# Sequence edits in a minibinder against Bm10515

Target, Bm10515 from Spiruromorpha: MASVTLFARVAATVVMLTANTNALVCYENDESGKVYEISNESWDYCVFIPGYEESRVFGIGPEVDWTKTYDEAFSTSDKIYQVLSICLLEKYDFGQLNPKSAIDPSESVEFIFRCICSYDRCNSATTFSNYLKTIKLDNASSSAEKN

Starting binder, 94 residues: GMLKELDNYEEILEMMKALSGGKDPEAGELVDEGLEMVAELREMLEEVDEDDEDVQEFFDDLQDIMIILYIRLSRRDPRSHFQVMSRVPEIRKQ

Backbone model:
Amino acid sequence: MASVTLFARVAATVVMLTANTNALVCYENDESGKVYEISNESWDYCVFIPGYEESRVFGIGPEVDWTKTYDEAFSTSDKIYQVLSICLLEKYDFGQLNPKSAIDPSESVEFIFRCICSYDRCNSATTFSNYLKTIKLDNASSSAEKN
Amino acid sequence: GMLKELDNYEEILEMMKALSGGKDPEAGELVDEGLEMVAELREMLEEVDEDDEDVQEFFDDLQDIMIILYIRLSRRDPRSHFQVMSRVPEIRKQ
């Protein structure tokens, strides 16, 4: 009686602790182009930016105020419908900060294409085509329970 | 007003400095120049109104430093850019 109860409580505690310590693992590269796997409990998403000589990858969390917007989009997912990634083409018109700028108008605009995903190591690809392929392969099977 | 805008730019510049960690010395020099310009503009505003032509011209120069920094950051430090840019829309939400 006591030994069975003790084992059950210990097992339940261990399961609860491991479930509560799940950290998101994202790829992150540095200036040299080296890619690392980084685990961080504060991260909500992994980021992939194609379009350089090499991709840029990193994790993000609350330090990026926009994660609340991404939360809303991903929350539309359910058992059947899943948002696996969000990709955005963004334009920053920095010339709006100074209409009298001496900077050439074409040099005051920046375009950024970035993709966001929310599961471990989802941002491993080096090209956008490979990113899409990897996301699809990672999620290729039904997760429905079978009898 | 301009004093509020200077407070906002100072905050952004300090964030850039903290996030840089010395990895981009050219950006660091521009950040330091921007901070010096903020301080100088505050001193000028103790003597003249923000509508003063020389004040406005100096402020325009500061804004160009910020533009250069935003562009450079997006190209060289996407993580920091992502963090910084999420603050910029909040500052100019009007």
């Amino acid at each position: 009686m006591a030994s069975v109860t003790l084992f059950a409580r210990v097992a339940a505690t261990v399961v609860m602790l491991t479930a509560n310590t799940n950290a998101l693992v994202c790829y992150e590269n540095d200036e040299s182009g080296k890619v690392y796997e980084i685990s961080n409990e504060s991260w909500d998403y992994c980021v992939f930016i194609p379009g350089y000589e090499e991709s840029r990858v990193f994790g993000i969390g609350p330090e990026v105020d926009w994660t609340k917007t991404y939360d809303e989009a991903f929350s539309t997912s359910d058992k059947i419908y899943q948002v696996l990634s969000i990709c955005l083409l963004e334009k920053y018109d920095f010339g709006q900060l100074n209409p009298k700028s001496a900077i050439d108008p074409s040099e005051s605009v920046e375009f950024i294409f970035r993709c966001i995903c929310s599961y471990d190591r989802c941002n491993s690809a080096t090209t956008f085509s490979n990113y899409l392929k990897t996301i699809k392969l990672d999620n290729a099977s039904s997760s429905a329970e079978k009898n | 007003g301009m004093l509020k805008e200077l407070d906002n730019y100072e905050e952004i510049l300090e964030m850039m400095k903290a996030l840089s960690g010395g990895k981009d010395p050219e950006a660091g020099e521009l950040v330091d120049e921007g901070l010096e310009m903020v301080a100088e503009l505050r001193e000028m505003l103790e003597e003249v109104d923000e509508d003063d032509e020389d004040v406005q011209e100096f402020f325009d120069d500061l804004q160009d430093i910020m533009i250069i920094l935003y562009i450079r950051l997006s190209r060289r430090d996407p993580r920091s850019h992502f963090q910084v840019m999420s603050r910029v829309p909040e500052i100019r939400k009007q």

The site on the target combined a hydrophobic surface, including Phe58, Trp66, Tyr92, Phe94 and Leu97, with a loop running through Asn98 to Ile103 and charged residues such as Glu28, Glu110 and Arg114. Helix 3 of the starting binder lay along the loop and Phe94, while helix 4 crossed Phe58, Trp66 and Tyr92. All structures were computed, and the effect of each edit was judged from the predicted interface, not measured. Each mutant was built on and compared with the baseline, the best design up to that point.

## Asp60Val and His81Phe

Asp60Val with His81Phe gave a higher predicted affinity. His81 had touched only target Tyr92, whereas Phe81 also reached Phe94 and Ile112, a nonpolar patch that plausibly suited a phenyl ring better than a polar imidazole. Val60 kept the backbone hydrogen bond to target Asn98 but rested against Lys100 instead. Neither edit was tested alone, and both entered the baseline.

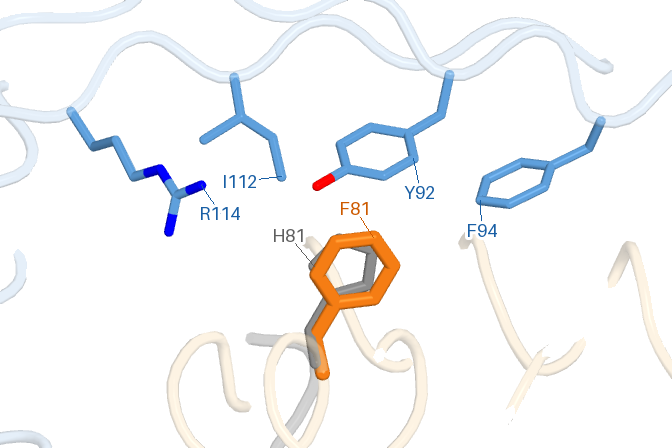
His81Phe is shown with the old side chain in gray, the new one in orange, and target Tyr92, Phe94, Ile112 and Arg114 in blue. Throughout, dashed lines are the polar contacts of just the one model drawn; the discussion ignores those that don't recur across predictions.

## Asn8Glu, Phe82Leu and Glu90Gln

The mutant carrying Asn8Glu, Phe82Leu and Glu90Gln had about the same predicted affinity and was not kept. Leu82 still met target Phe58, Val64 and Arg114 but no longer reached Trp66 or Ile112, suggesting that the full ring was dispensable. Binder position 8 stayed clear of the target, and Gln90 touched target Leu97 as the glutamate had.

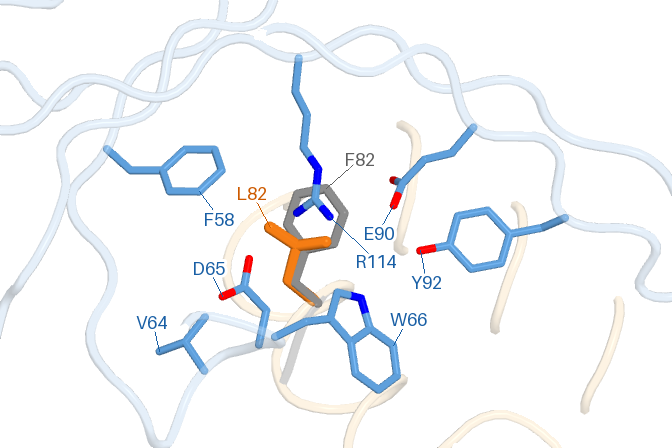
Phe82Leu is shown among target residues including Phe58, Val64, Trp66 and Arg114.

## Ser74Asp

Ser74Asp made the predicted affinity far lower, so serine remained. Its hydroxyl had formed a hydrogen bond with target Glu110, while the aspartate found no lasting partner. Placing one carboxylate beside another probably caused repulsion. A new salt bridge between binder Lys23 and target Glu31 did not compensate.

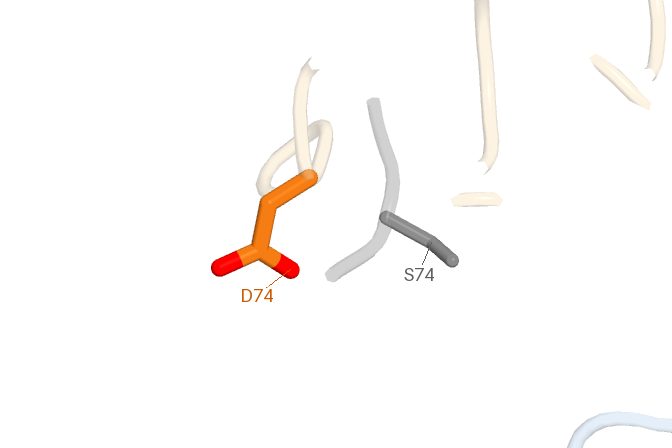
Ser74Asp is shown with the old binder laid onto the new pose and no target residue near enough to draw.

## Ile67Val and Asp77Ile

With Ile67Val and Asp77Ile, predicted affinity was far lower, and both were discarded. Ile67 had lain against target Phe94 and Ile103, while Asp77, in the loop before helix 4, only grazed target Arg56. The mutant could not be placed reliably, so its contacts offered no explanation. Either the shorter valine or a disturbed loop might have been responsible.

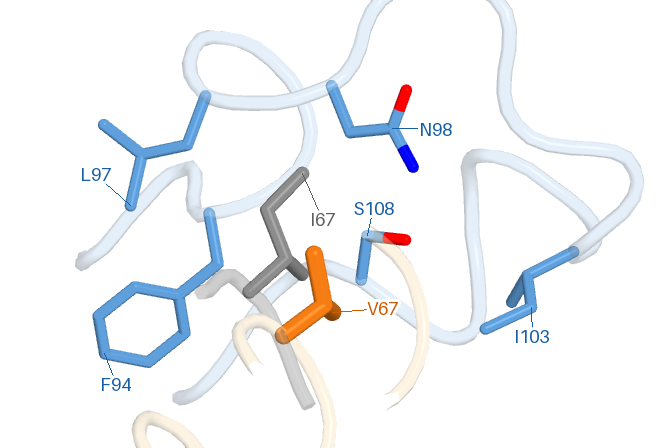
Ile67Val is shown with target Phe94, Leu97, Asn98, Ile103 and Ser108.

## Arg75His, Asp77Ile and Glu90Thr

Combining Arg75His, Asp77Ile and Glu90Thr led to a much lower predicted affinity, and the baseline stood. Arg75 had formed a salt bridge with target Glu110, which a shorter, mostly neutral histidine would be unlikely to preserve, and binder Glu90 had touched target Leu97. The binding geometry was again uncertain, and the recurrence of Asp77Ile made it a suspect too.

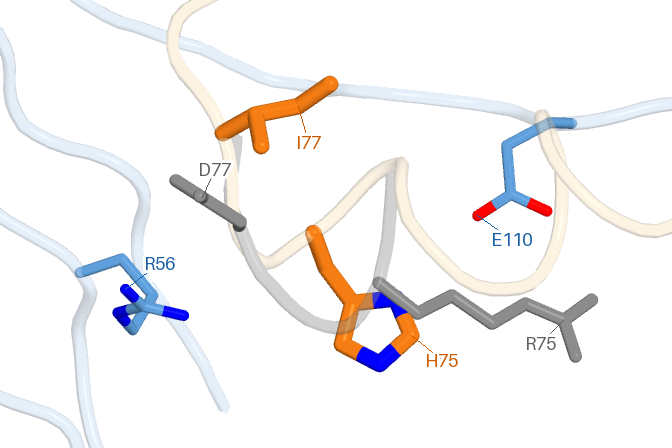
Arg75His and Asp77Ile are shown near target Arg56 and Glu110, with the mutant laid onto the baseline pose.

## Asp64Tyr, Asp77Thr and Glu90Asp

Asp64Tyr, Asp77Thr and Glu90Asp together lowered predicted affinity sharply and were dropped. Asp64 had hydrogen-bonded to target Asn98, Ser101 and the backbone of Ala102, a network that a bulky tyrosine would probably disrupt, although no dependable pose emerged to confirm this. Like the previous two mutants, this one also replaced Asp77. Aspartate often caps the start of a helix, so it may have supported helix 4, but its role was not isolated.

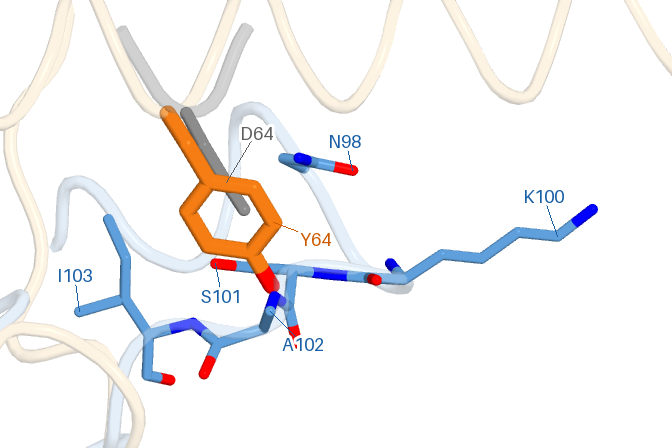
Asp64Tyr is shown beside target Asn98, Lys100, Ser101, Ala102 and Ile103, with the mutant laid onto the baseline pose.

## Glu53Pro, Phe82Asp and Pro89Phe

The set Glu53Pro, Phe82Asp and Pro89Phe produced a higher predicted affinity and became part of the baseline. Asp82 gave up the ring's contacts with target Phe58, Trp66 and Ile112, stayed against Val64 and formed a salt bridge with Arg114. Phe89 reached target Trp66 and Tyr92, where proline had made no persistent contact. Binder position 53 remained outside the interface. The charge pair and the added aromatic packing were both plausible contributors, but their shares could not be separated.

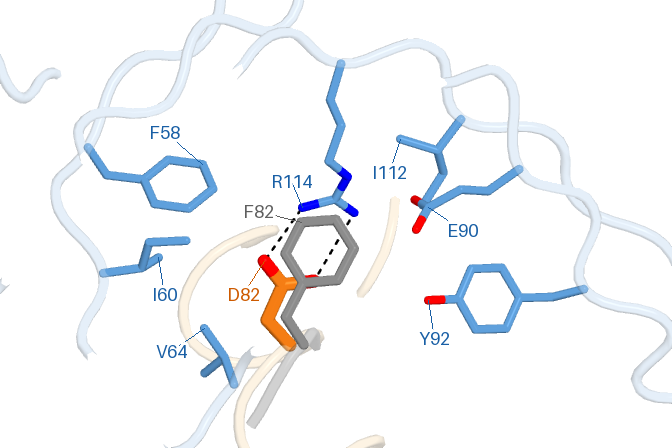
Phe82Asp is shown among target residues including Phe58, Val64, Ile112 and Arg114.

## Val60Asn, Tyr70Leu and Arg76Lys

After Val60Asn, Tyr70Leu and Arg76Lys, predicted affinity was essentially unchanged, and none was retained. Asn60 lost contact with target Lys100, and Leu70 kept target Phe94 but not Leu97, which binder Ile67 picked up. Lys76 lacked the arginine's salt bridge to target Glu31. The backbone hydrogen bonds from positions 60 and 76 to target Asn98 and Arg56 survived, which may explain the tolerance.

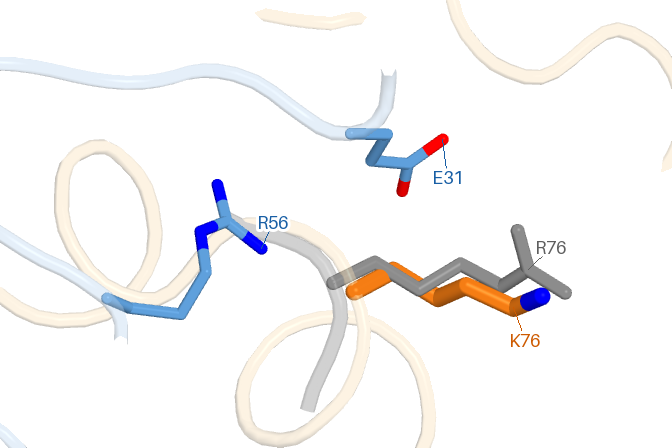
Arg76Lys is shown with target Glu31 and Arg56.

## Asp82Tyr

Asp82Tyr alone left predicted affinity about level, and aspartate stayed in the baseline. Tyrosine exchanged the salt bridge for hydrogen bonds to target Glu90 and Arg114 and added packing against Phe58 and Ile112. This partly charged, partly nonpolar pocket appeared to accept a small anion and a polar aromatic ring about equally.

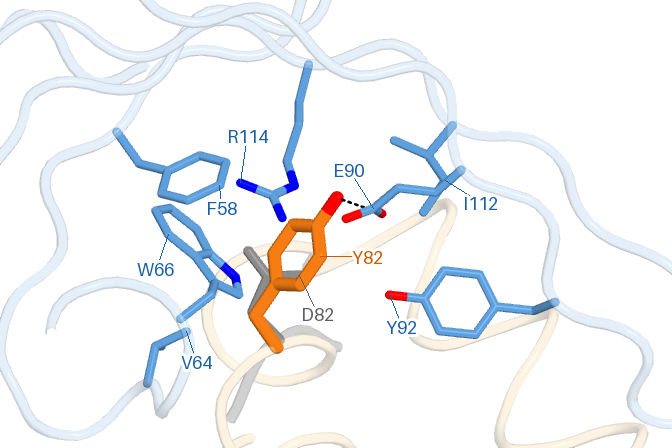
Asp82Tyr is shown among target residues including Phe58, Glu90, Ile112 and Arg114.

## Arg76Tyr, Asp82Phe and Phe89Tyr

The Arg76Tyr, Asp82Phe and Phe89Tyr mutant had a lower predicted affinity and was set aside. Tyr76 and Phe82 could not form the salt bridges to target Glu31 and Arg114, and Tyr89 held target Trp66 but lost Tyr92. Wider packing by Phe82, including target Ile49, Phe58 and Ile112, did not make up the difference. Each salt bridge had been lost before without penalty, so the cause may have been their joint loss or the altered fit at position 89.

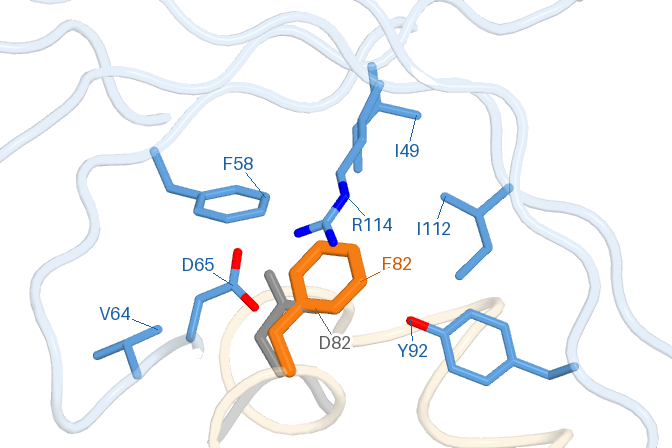
Asp82Phe is shown among target residues including Ile49, Phe58, Asp65, Ile112 and Arg114.

## Gln83Met

Gln83Met made no appreciable difference to predicted affinity and was not adopted. Glutamine had only brushed target Glu63 and Val64. Methionine settled against Val64, but this nonpolar contact seemed too peripheral to matter.

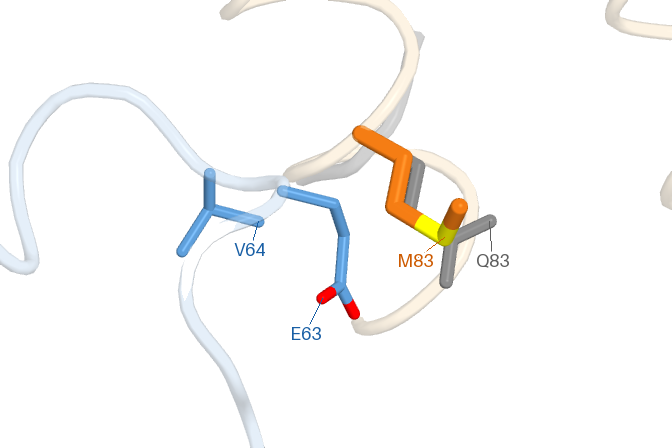
Gln83Met is shown with target Glu63 and Val64.

## Pro78Asn and Asp82His

Pairing Pro78Asn with Asp82His resulted in a lower predicted affinity, leaving the baseline as it was. Pro78 had sat against target Ile49, Arg56 and Phe58. Asn78 lost Arg56, and nearby binder Arg76 lost its bonds to target Glu31 and Arg56. His82 made a hydrogen bond to target Arg114 in place of the salt bridge. Given the earlier tolerance at position 82, removal of the rigid proline was the likelier cause, though this mutant could not establish it.

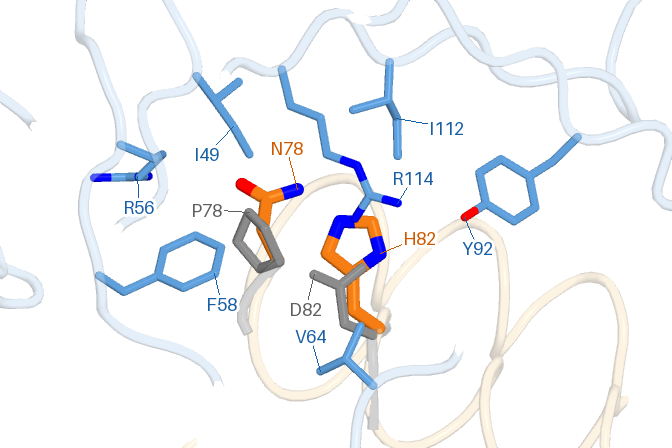
Asp82His and Pro78Asn are shown among target residues including Ile49, Arg56, Phe58 and Arg114.

## Gln63Leu, Arg76Lys and Phe81Tyr

With Gln63Leu, Arg76Lys and Phe81Tyr, predicted affinity stayed close to that of the baseline, which was retained. Leu63 lost a hydrogen bond to the backbone of target Leu97, and Lys76 again missed target Glu31. Tyr81 preserved the contacts with target Tyr92, Phe94 and Ile112, suggesting that either ring suited this patch. New contacts from binder Ile71 and Ser74 to target Glu110 may have offset the losses.

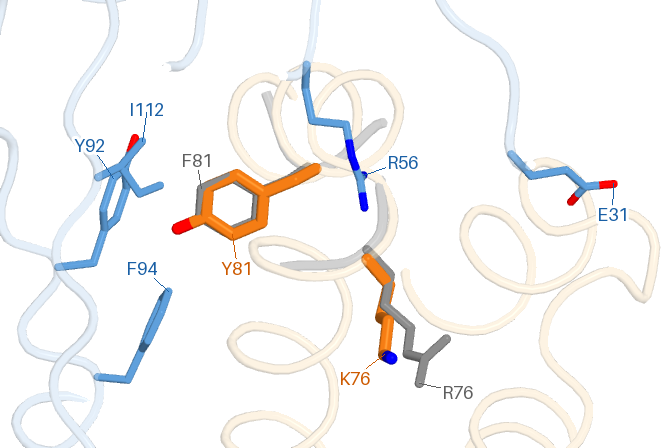
Phe81Tyr and Arg76Lys are shown with target Glu31, Arg56, Tyr92, Phe94 and Ile112.

## Gln83Leu

Gln83Leu yielded a similar predicted affinity and was not carried forward. Leucine leaned on target Glu63, which glutamine had only skimmed. As with methionine, a more hydrophobic side chain here brought no evident benefit.

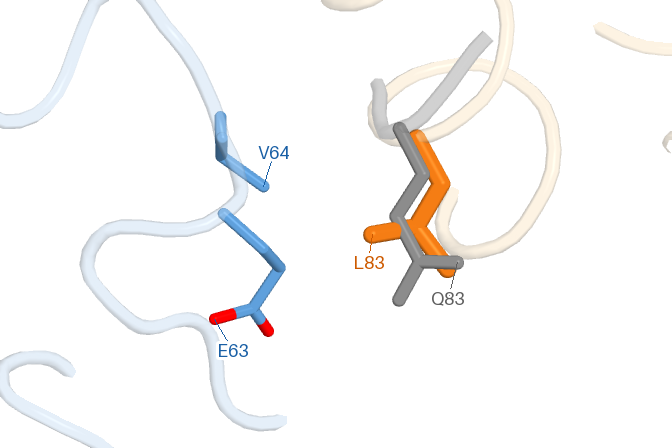
Gln83Leu is shown with target Glu63 and Val64.

## Asp64Glu and Tyr70Phe

For Asp64Glu with Tyr70Phe, predicted affinity was lower, and neither edit was kept. Glu64 still engaged target Ser101 and Ile103 but lost the hydrogen bonds to Asn98 and the Ala102 backbone. Elsewhere, binder Val60 lost its backbone bond to target Asn98, and binder Phe89 lost target Tyr92. Phe70 matched the tyrosine's contacts with target Phe94 and Leu97, so the more probable explanation was that glutamate was too long for the target loop.

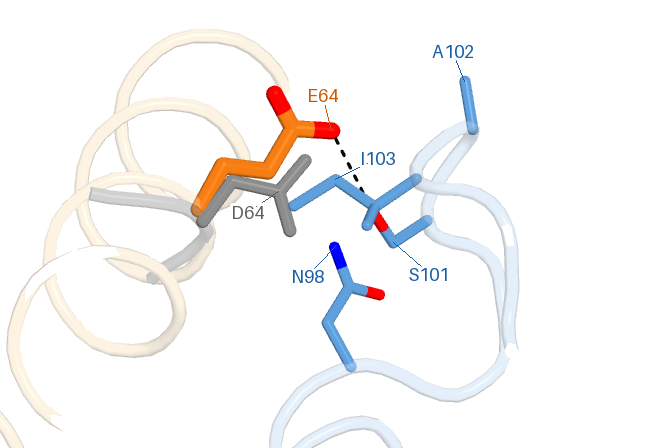
Asp64Glu is shown with target Asn98, Ser101, Ala102 and Ile103.

## Arg79Lys

Arg79Lys gave a higher predicted affinity and joined the baseline. Lysine kept the salt bridge to target Glu28 and the contact with Phe58, and it also packed against Glu28. Farther away, binder Tyr9 gained a hydrogen bond to target Asn98, and binder Gln56 and Phe59 engaged target Lys100, while binder Val60, Gln63 and Asp64 lost hydrogen bonds to target Leu97 or Asn98. The gain may have reflected a snugger charge pair, this distant rearrangement, or both.

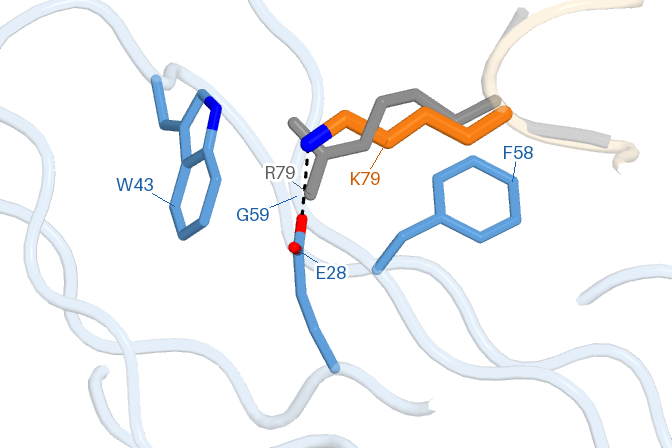
Arg79Lys is shown with target Glu28, Trp43, Phe58 and Gly59.

## Pro78Ala

Pro78Ala lowered predicted affinity, and proline was retained. Alanine touched target Phe58 but not Ile49 or Arg56. The new contacts of binder Tyr9, Gln56 and Phe59 also disappeared, while Val60 and Asp64 regained their bonds to target Asn98. Both replacements of Pro78 had thus lost Arg56, consistent with the proline ring fitting this surface and steadying the start of helix 4.

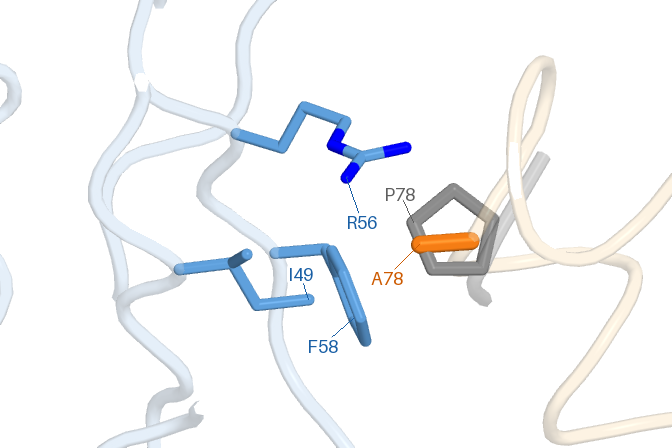
Pro78Ala is shown with target Ile49, Arg56 and Phe58.

## The final design and the preferences of the site

The best design carried Glu53Pro, Asp60Val, Arg79Lys, His81Phe, Phe82Asp and Pro89Phe. Its predicted affinity was far higher than that of the starting binder, and its interface was modelled with confidence.

Final binder: GMLKELDNYEEILEMMKALSGGKDPEAGELVDEGLEMVAELREMLEEVDEDDPDVQEFFVDLQDIMIILYIRLSRRDPKSFDQVMSRVFEIRKQ

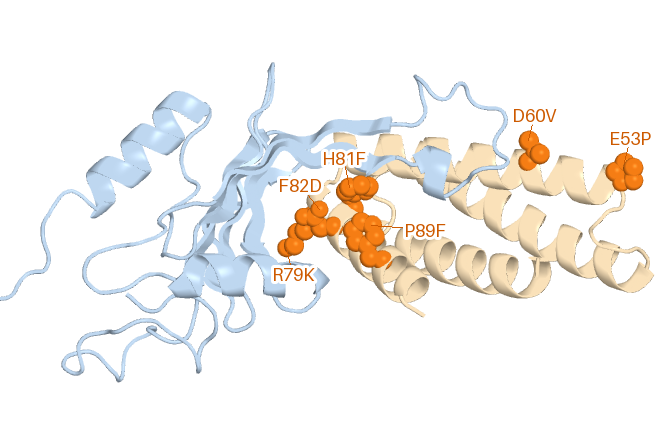
The final complex is shown with the target in pale blue, the binder in pale orange and the side chains that differ from the start as orange spheres.

The predictions favored a binder that covered the target's hydrophobic surface from two helices. Ile67, Tyr70 and Ile71 on helix 3 met target Phe94, while Phe81, Met85 and Phe89 on helix 4 spanned target Trp66, Tyr92 and Phe94. Aromatic rings at binder positions 81 and 89 accompanied gains, although each arrived with other edits.

Around this core, the predictions favored proline at binder position 78, lysine over arginine at 79 opposite target Glu28, and serine over aspartate at 74 near target Glu110. Less directly, they supported keeping the short Asp64 against the target loop, the cationic Arg75 and the loop residue Asp77. Binder position 82 accepted aspartate or tyrosine beside target Arg114, and hydrophobic residues at 83 added nothing evident. The clearest things to avoid were a negative charge at 74 and the loss of Pro78, with changes at 64, 75 and 77 also warranting caution.